User: Here are a target, a Fido domain-containing protein from the Terrabacteria group, and a nanobody designed against it.

Target: MPPMPIEQMIKDDLDKILNLNIDVIDVTIELLLYVMKKQLFLDGNKRTAVIIANHYLISHGGGIIVVPAELVSEYKKLLILYYEDRSDDIKLFLKNKCWINV

Starting nanobody: QVQLQESGGGLVQAGGSLRLSCAASGTTDPIYLGGWYRQAPGKERELVASIDRGGSTNYADSVKGRFTISRDNAKNTVYLQMNSLKPEDTAVYYCAVLILESDVDGMLVGYWGQGTQVTVSS

How does the nanobody sit?

Advisor: It leans on CDR3. L108 and G110 form backbone hydrogen bonds with the target loop around V67, while L98, V109 and Y111 rest on target V66, A69 and V72. L100, V104, D105 and M107 reach the neighboring helices. Numbering runs sequentially along each chain, rather than by an antibody scheme. All structures and binding changes here are a model's predictions, not observations.

User: What about L108W? The leucine touches target I64 and V66, and its backbone bonds to V67.

Advisor: The mutant ranks lower than the starting design. It has no reliable pose, so its contacts are unknown; tryptophan may be too bulky here.

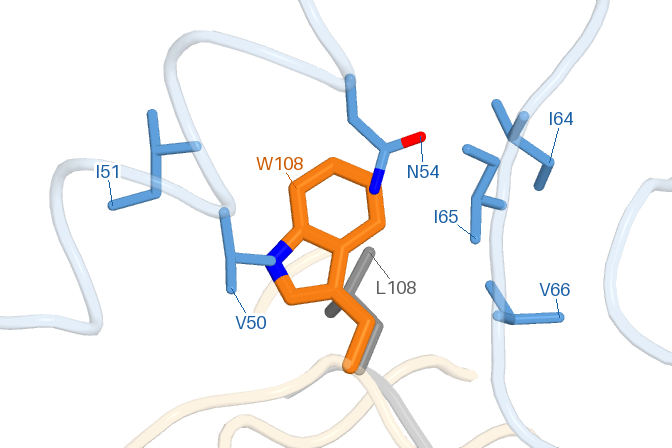
L108W near target V50, I64 and V66, with the old side chain gray, the new one orange and target residues blue. In every panel, a dashed line is a polar contact in that particular model; the text follows the consensus of the predictions, so the two can differ.

User: D105 lies against target K46. What does D105G do?

Advisor: The calculation disfavors it, and the pose becomes uncertain. Losing a negative charge beside lysine could matter, as could a looser loop.

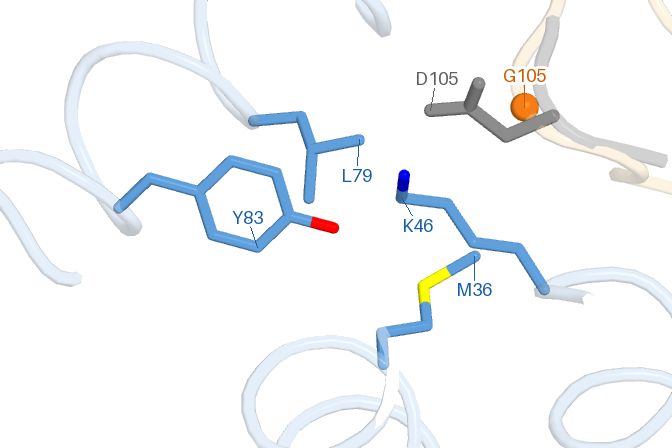
D105G with target M36, K46, L79 and Y83.

User: And G110Y, where the backbone bonds to target V67 and A69?

Advisor: The ranking is essentially unchanged. Tyrosine keeps both bonds and touches target V66, V67 and P68, while D105 gains a hydrogen bond to target Y83. There seems to be room, but the added contacts bring no net benefit.

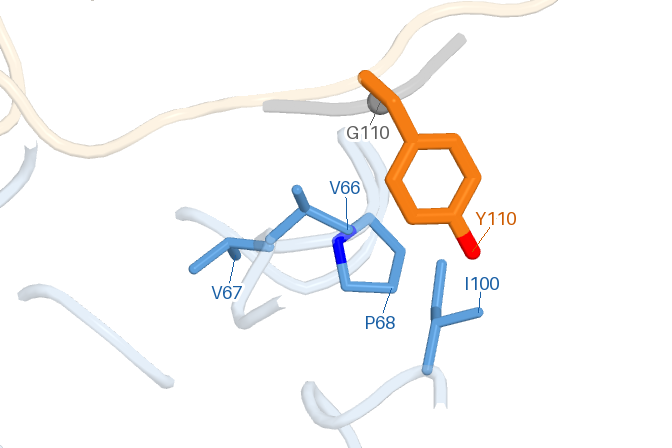
G110Y beside target V66, V67 and P68.

User: G106 only grazes target R47 and V50. How does G106H fare?

Advisor: The modelled interaction gets weaker, with no dependable pose. Perhaps the loop needs glycine's small size or flexibility here.

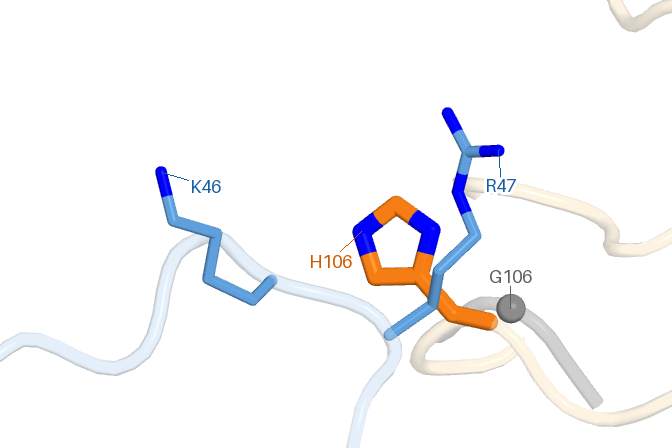
G106H near target K46 and R47.

User: What if G110, with its backbone bonds to target V67 and A69, takes the edit G110N?

Advisor: This mutant ranks higher and becomes the working design. Both bonds persist, and D105 gains a backbone bond to target R47. Asparagine may settle the loop, though its own contacts don't explain the gain.

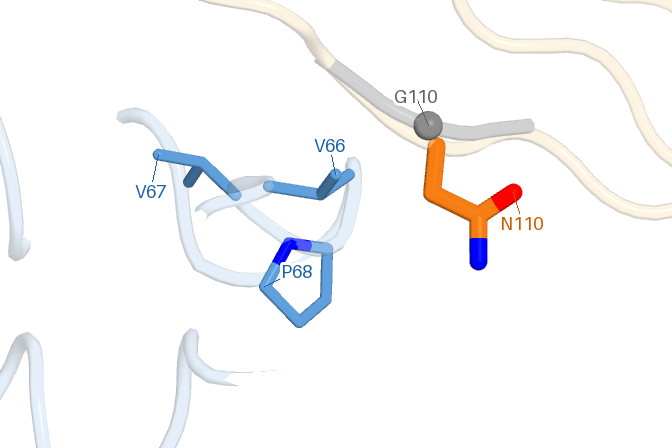
G110N beside target V66, V67 and P68.

User: How about L108D, replacing the leucine against target I64 and V66?

Advisor: It is strongly disfavored by the calculation, and no trustworthy pose emerges. Burying a charge against nonpolar side chains is probably costly.

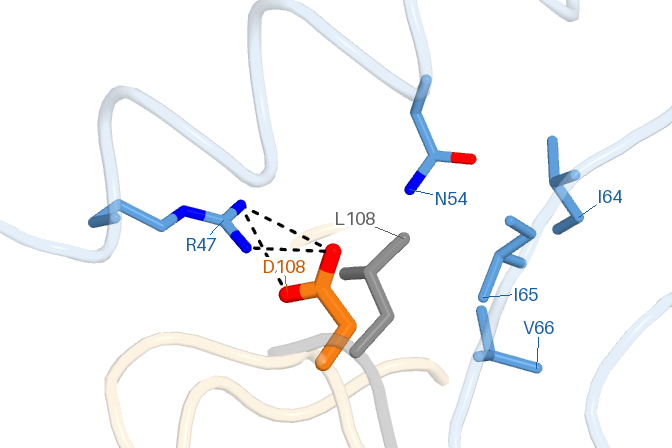
L108D near target R47, N54, I64 and V66.

User: L98 touches target V66. What happens with L98F?

Advisor: The modelled interaction gets much stronger, and the edit joins the working design. The ring spans target I64, V66, I100 and V102, apparently filling a hydrophobic patch that leucine only partly covers. Nanobody L33 and L47 now meet target V102, and Y37 bonds to the backbone of target N101. V104's contact with target K76 and D105's bond to target R47 are lost.

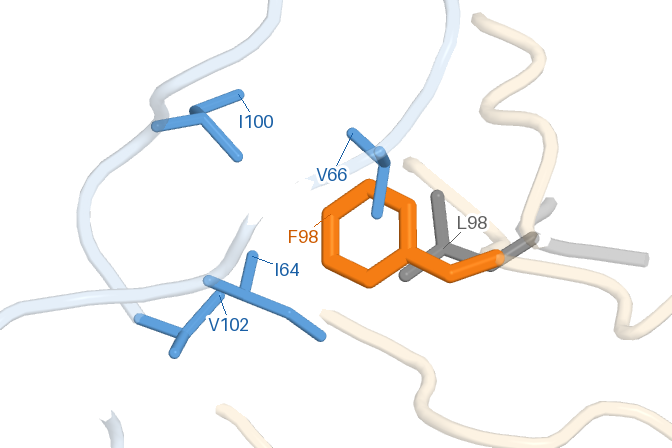
L98F among target I64, V66, I100 and V102.

User: D105 now forms a salt bridge with target K46. What about D105T?

Advisor: That mutant ranks far lower. Threonine just brushes target K46 and Y75. Losing the charge pair is a plausible cause, and its branched side chain may also suit the loop poorly.

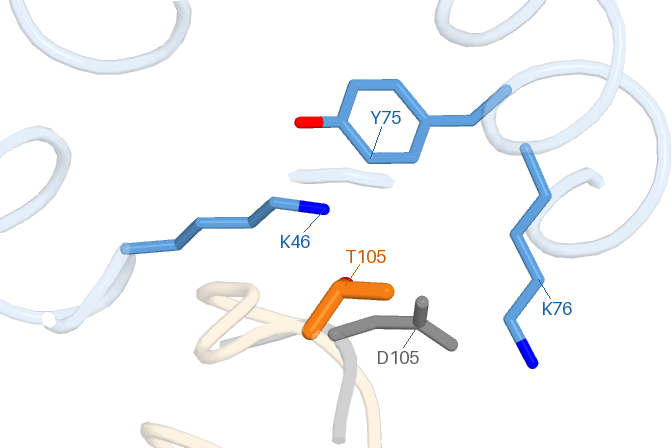
D105T with target K46, Y75 and K76.

User: L100 rests on target R47 and I51. How does L100F compare?

Advisor: The calculation favors it, so it is carried forward. Phenylalanine keeps those contacts and adds target V50, likely covering the helix more fully. D103 and D105 gain hydrogen bonds to target K76 and Y83, respectively, while L108 leaves target I64.

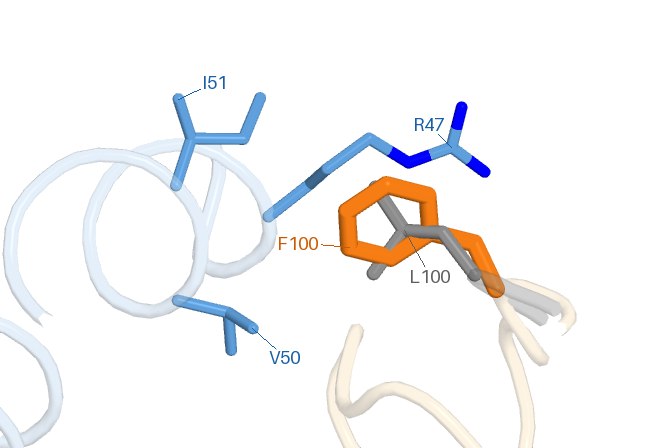
L100F against target R47, V50 and I51.

User: In CDR2, N58 touches target V102 and hydrogen-bonds to its backbone. What does N58D do?

Advisor: The modelled interaction gets much weaker. Aspartate makes no lasting contact, and L33, Y37 and L47 lose contacts with target N101 and V102. Nanobody R53 also comes near the like-charged target R47. V102 ends the target chain, so its carboxylate may repel aspartate, which also lacks asparagine's hydrogen-bond donor.

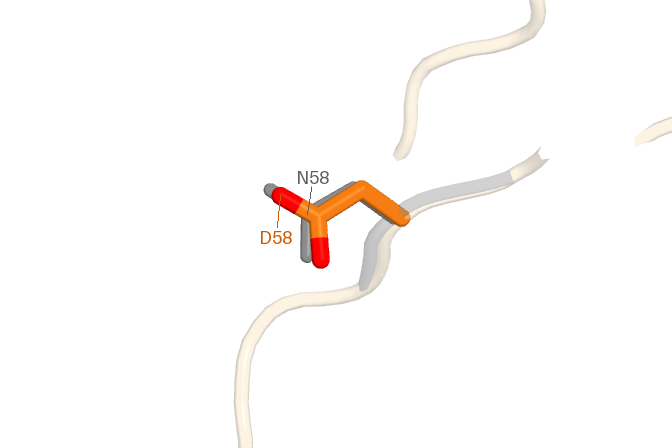
N58D, with the old binder laid onto the new pose and no target residue close enough to draw.

User: And F100W, at the ring lying on target R47, V50 and I51?

Advisor: It ranks lower. Tryptophan touches the same residues, but F98 loses target I64 and L108 loses target V50. The larger ring may displace its neighbors.

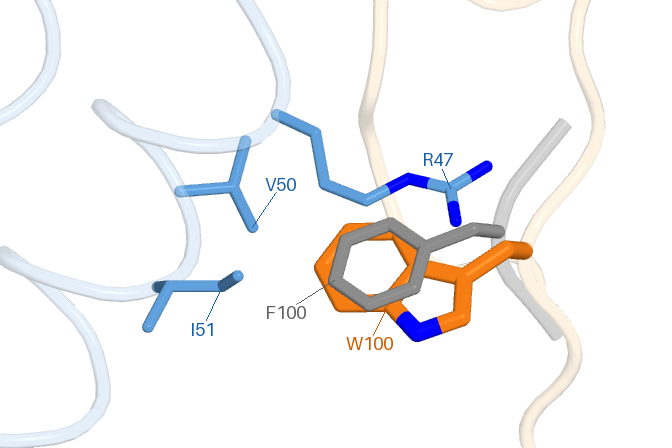
F100W against target R47, V50 and I51.

User: In CDR1, L33 touches target V102. What about L33M?

Advisor: This edit is favored by the calculation and enters the working design. Methionine touches the same valine, so the contacts offer no clear explanation; its flexible chain may simply fit better.

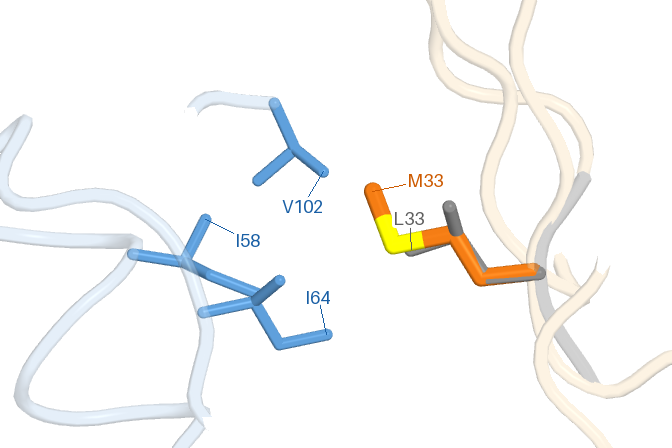
L33M near target I58, I64 and V102.

User: D105 now only skims target K46. How does D105G fare in this setting?

Advisor: The ranking holds about level, and aspartate stays. Glycine lightly touches target M36 and K46. The same edit ranks lower in the starting design, so aspartate seems to matter only when it properly engages the lysine.

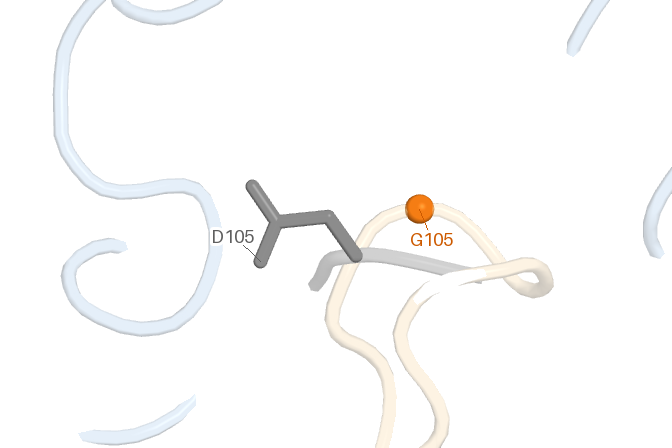
D105G, with the old binder laid onto the new pose and no target residue near enough to show.

User: Y32 makes glancing contact with target I51. What does Y32L do?

Advisor: The calculation disfavors it. Leucine has no consistent target contact, and S50 loses target V102, although L108 regains target I64. Tyrosine may help by supporting the nanobody's own loops.

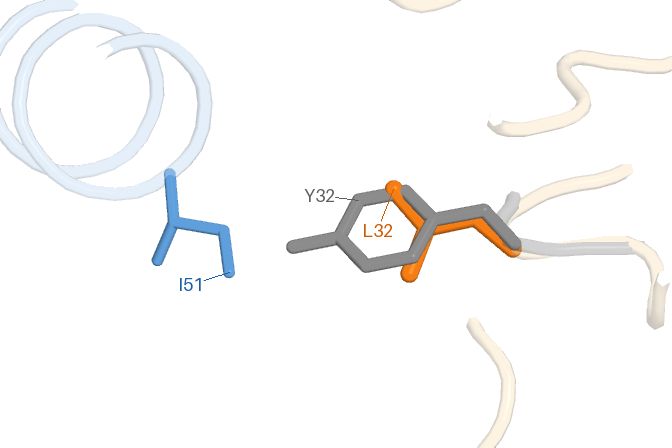
Y32L near target I51.

User: Y111 sits on target A69. And Y111R?

Advisor: The modelled interaction hardly changes, so tyrosine remains. Arginine also rests on target A69, suggesting that this contact doesn't require a ring.

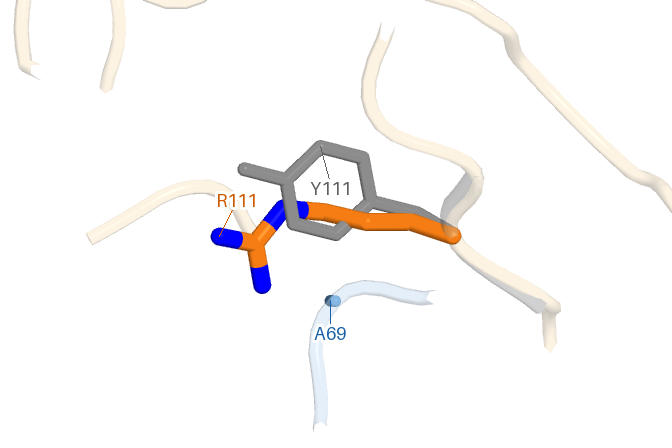
Y111R beside target A69.

User: What about M33D, at the methionine touching target V102?

Advisor: The mutant ranks lower. Aspartate makes no stable contact, and Y37 and L47 lose their hold on target N101 and V102. A short, charged side chain probably suits neither the valine nor its terminal carboxylate.

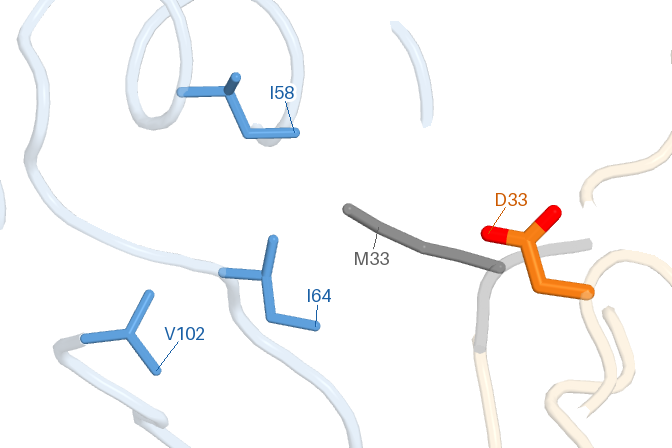
M33D near target I58, I64 and V102.

User: F98 covers target I64, V66, I100 and V102. How does F98W compare?

Advisor: The modelled interaction gets weaker. Tryptophan loses target I64 but keeps the rest, and M33 shifts from target V102 to I64. The patch seems better matched to phenylalanine's size.

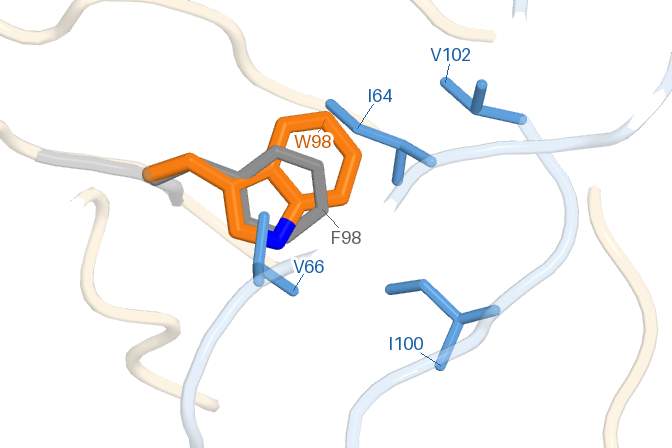
F98W among target I64, V66, I100 and V102.

User: R53 has no regular contact with the target. What happens with R53H?

Advisor: It ranks about the same and is not kept. Histidine makes no lasting contact either, which likely explains the indifference.

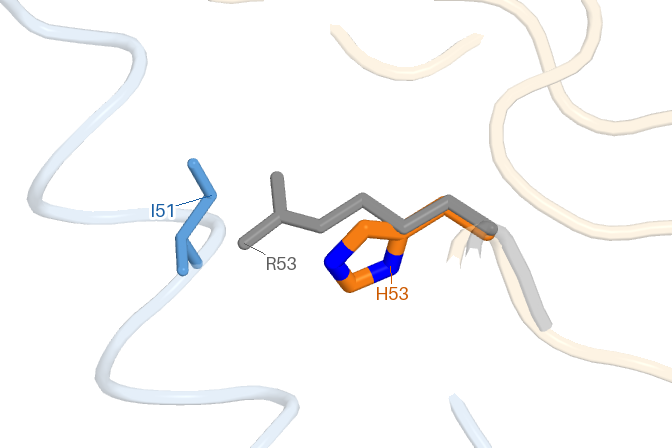
R53H near target I51.

User: And F100Y, again at the ring on target R47, V50 and I51?

Advisor: It is disfavored by the calculation. Tyrosine keeps those contacts, while L108 moves from target V50 to I64. As with tryptophan, something larger and more polar than phenylalanine may disturb the packing nearby.

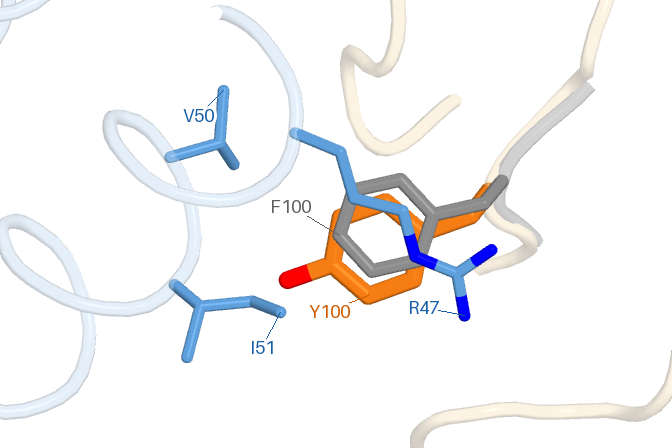
F100Y against target R47, V50 and I51.

User: Which design is best overall?

Advisor: The working design with L33M, L98F, L100F and G110N. It ranks far higher than the start, and its interface is predicted with confidence.

Final nanobody: QVQLQESGGGLVQAGGSLRLSCAASGTTDPIYMGGWYRQAPGKERELVASIDRGGSTNYADSVKGRFTISRDNAKNTVYLQMNSLKPEDTAVYYCAVFIFESDVDGMLVNYWGQGTQVTVSS

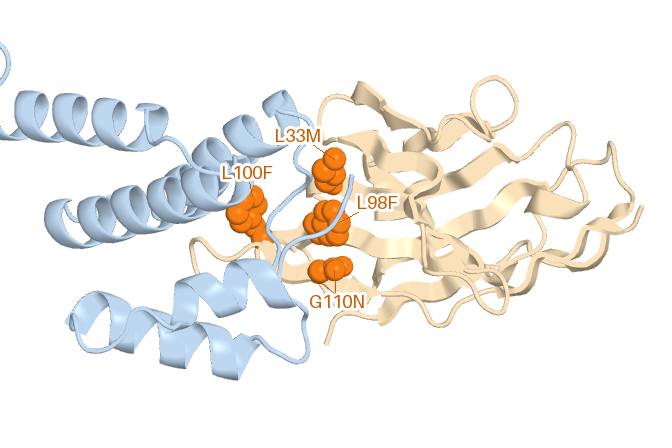
The whole final complex, with the target pale blue, the binder pale orange and the side chains that differ from the start as orange spheres.

User: What does this target want from a binder?

Advisor: The predictions favor a CDR3 that pairs its backbone with target V67 and A69, through positions 108 and 110, with nonpolar side chains around that pairing. Leucine suits 108, against target V50 and V66, and asparagine ranks best of those tried at 110. M107 and V109 cover target V67, Y75, A69 and V72. Phenylalanine is preferred both at 98, on target I64, V66, I100 and V102, and at 100, on target R47, V50 and I51.

They also favor holding the target's tail, N101 and V102, with nonpolar M33 and L47 and with hydrogen bonds from Y37 and N58. Positions 53 and 111 tolerate the substitutions tried, while the value of D105 appears to depend on its contact with target K46.

The predictions argue against aspartate at 33, 58 or 108, tryptophan at 98, 100 or 108, and tyrosine at 100, and they favor keeping Y32 and G106.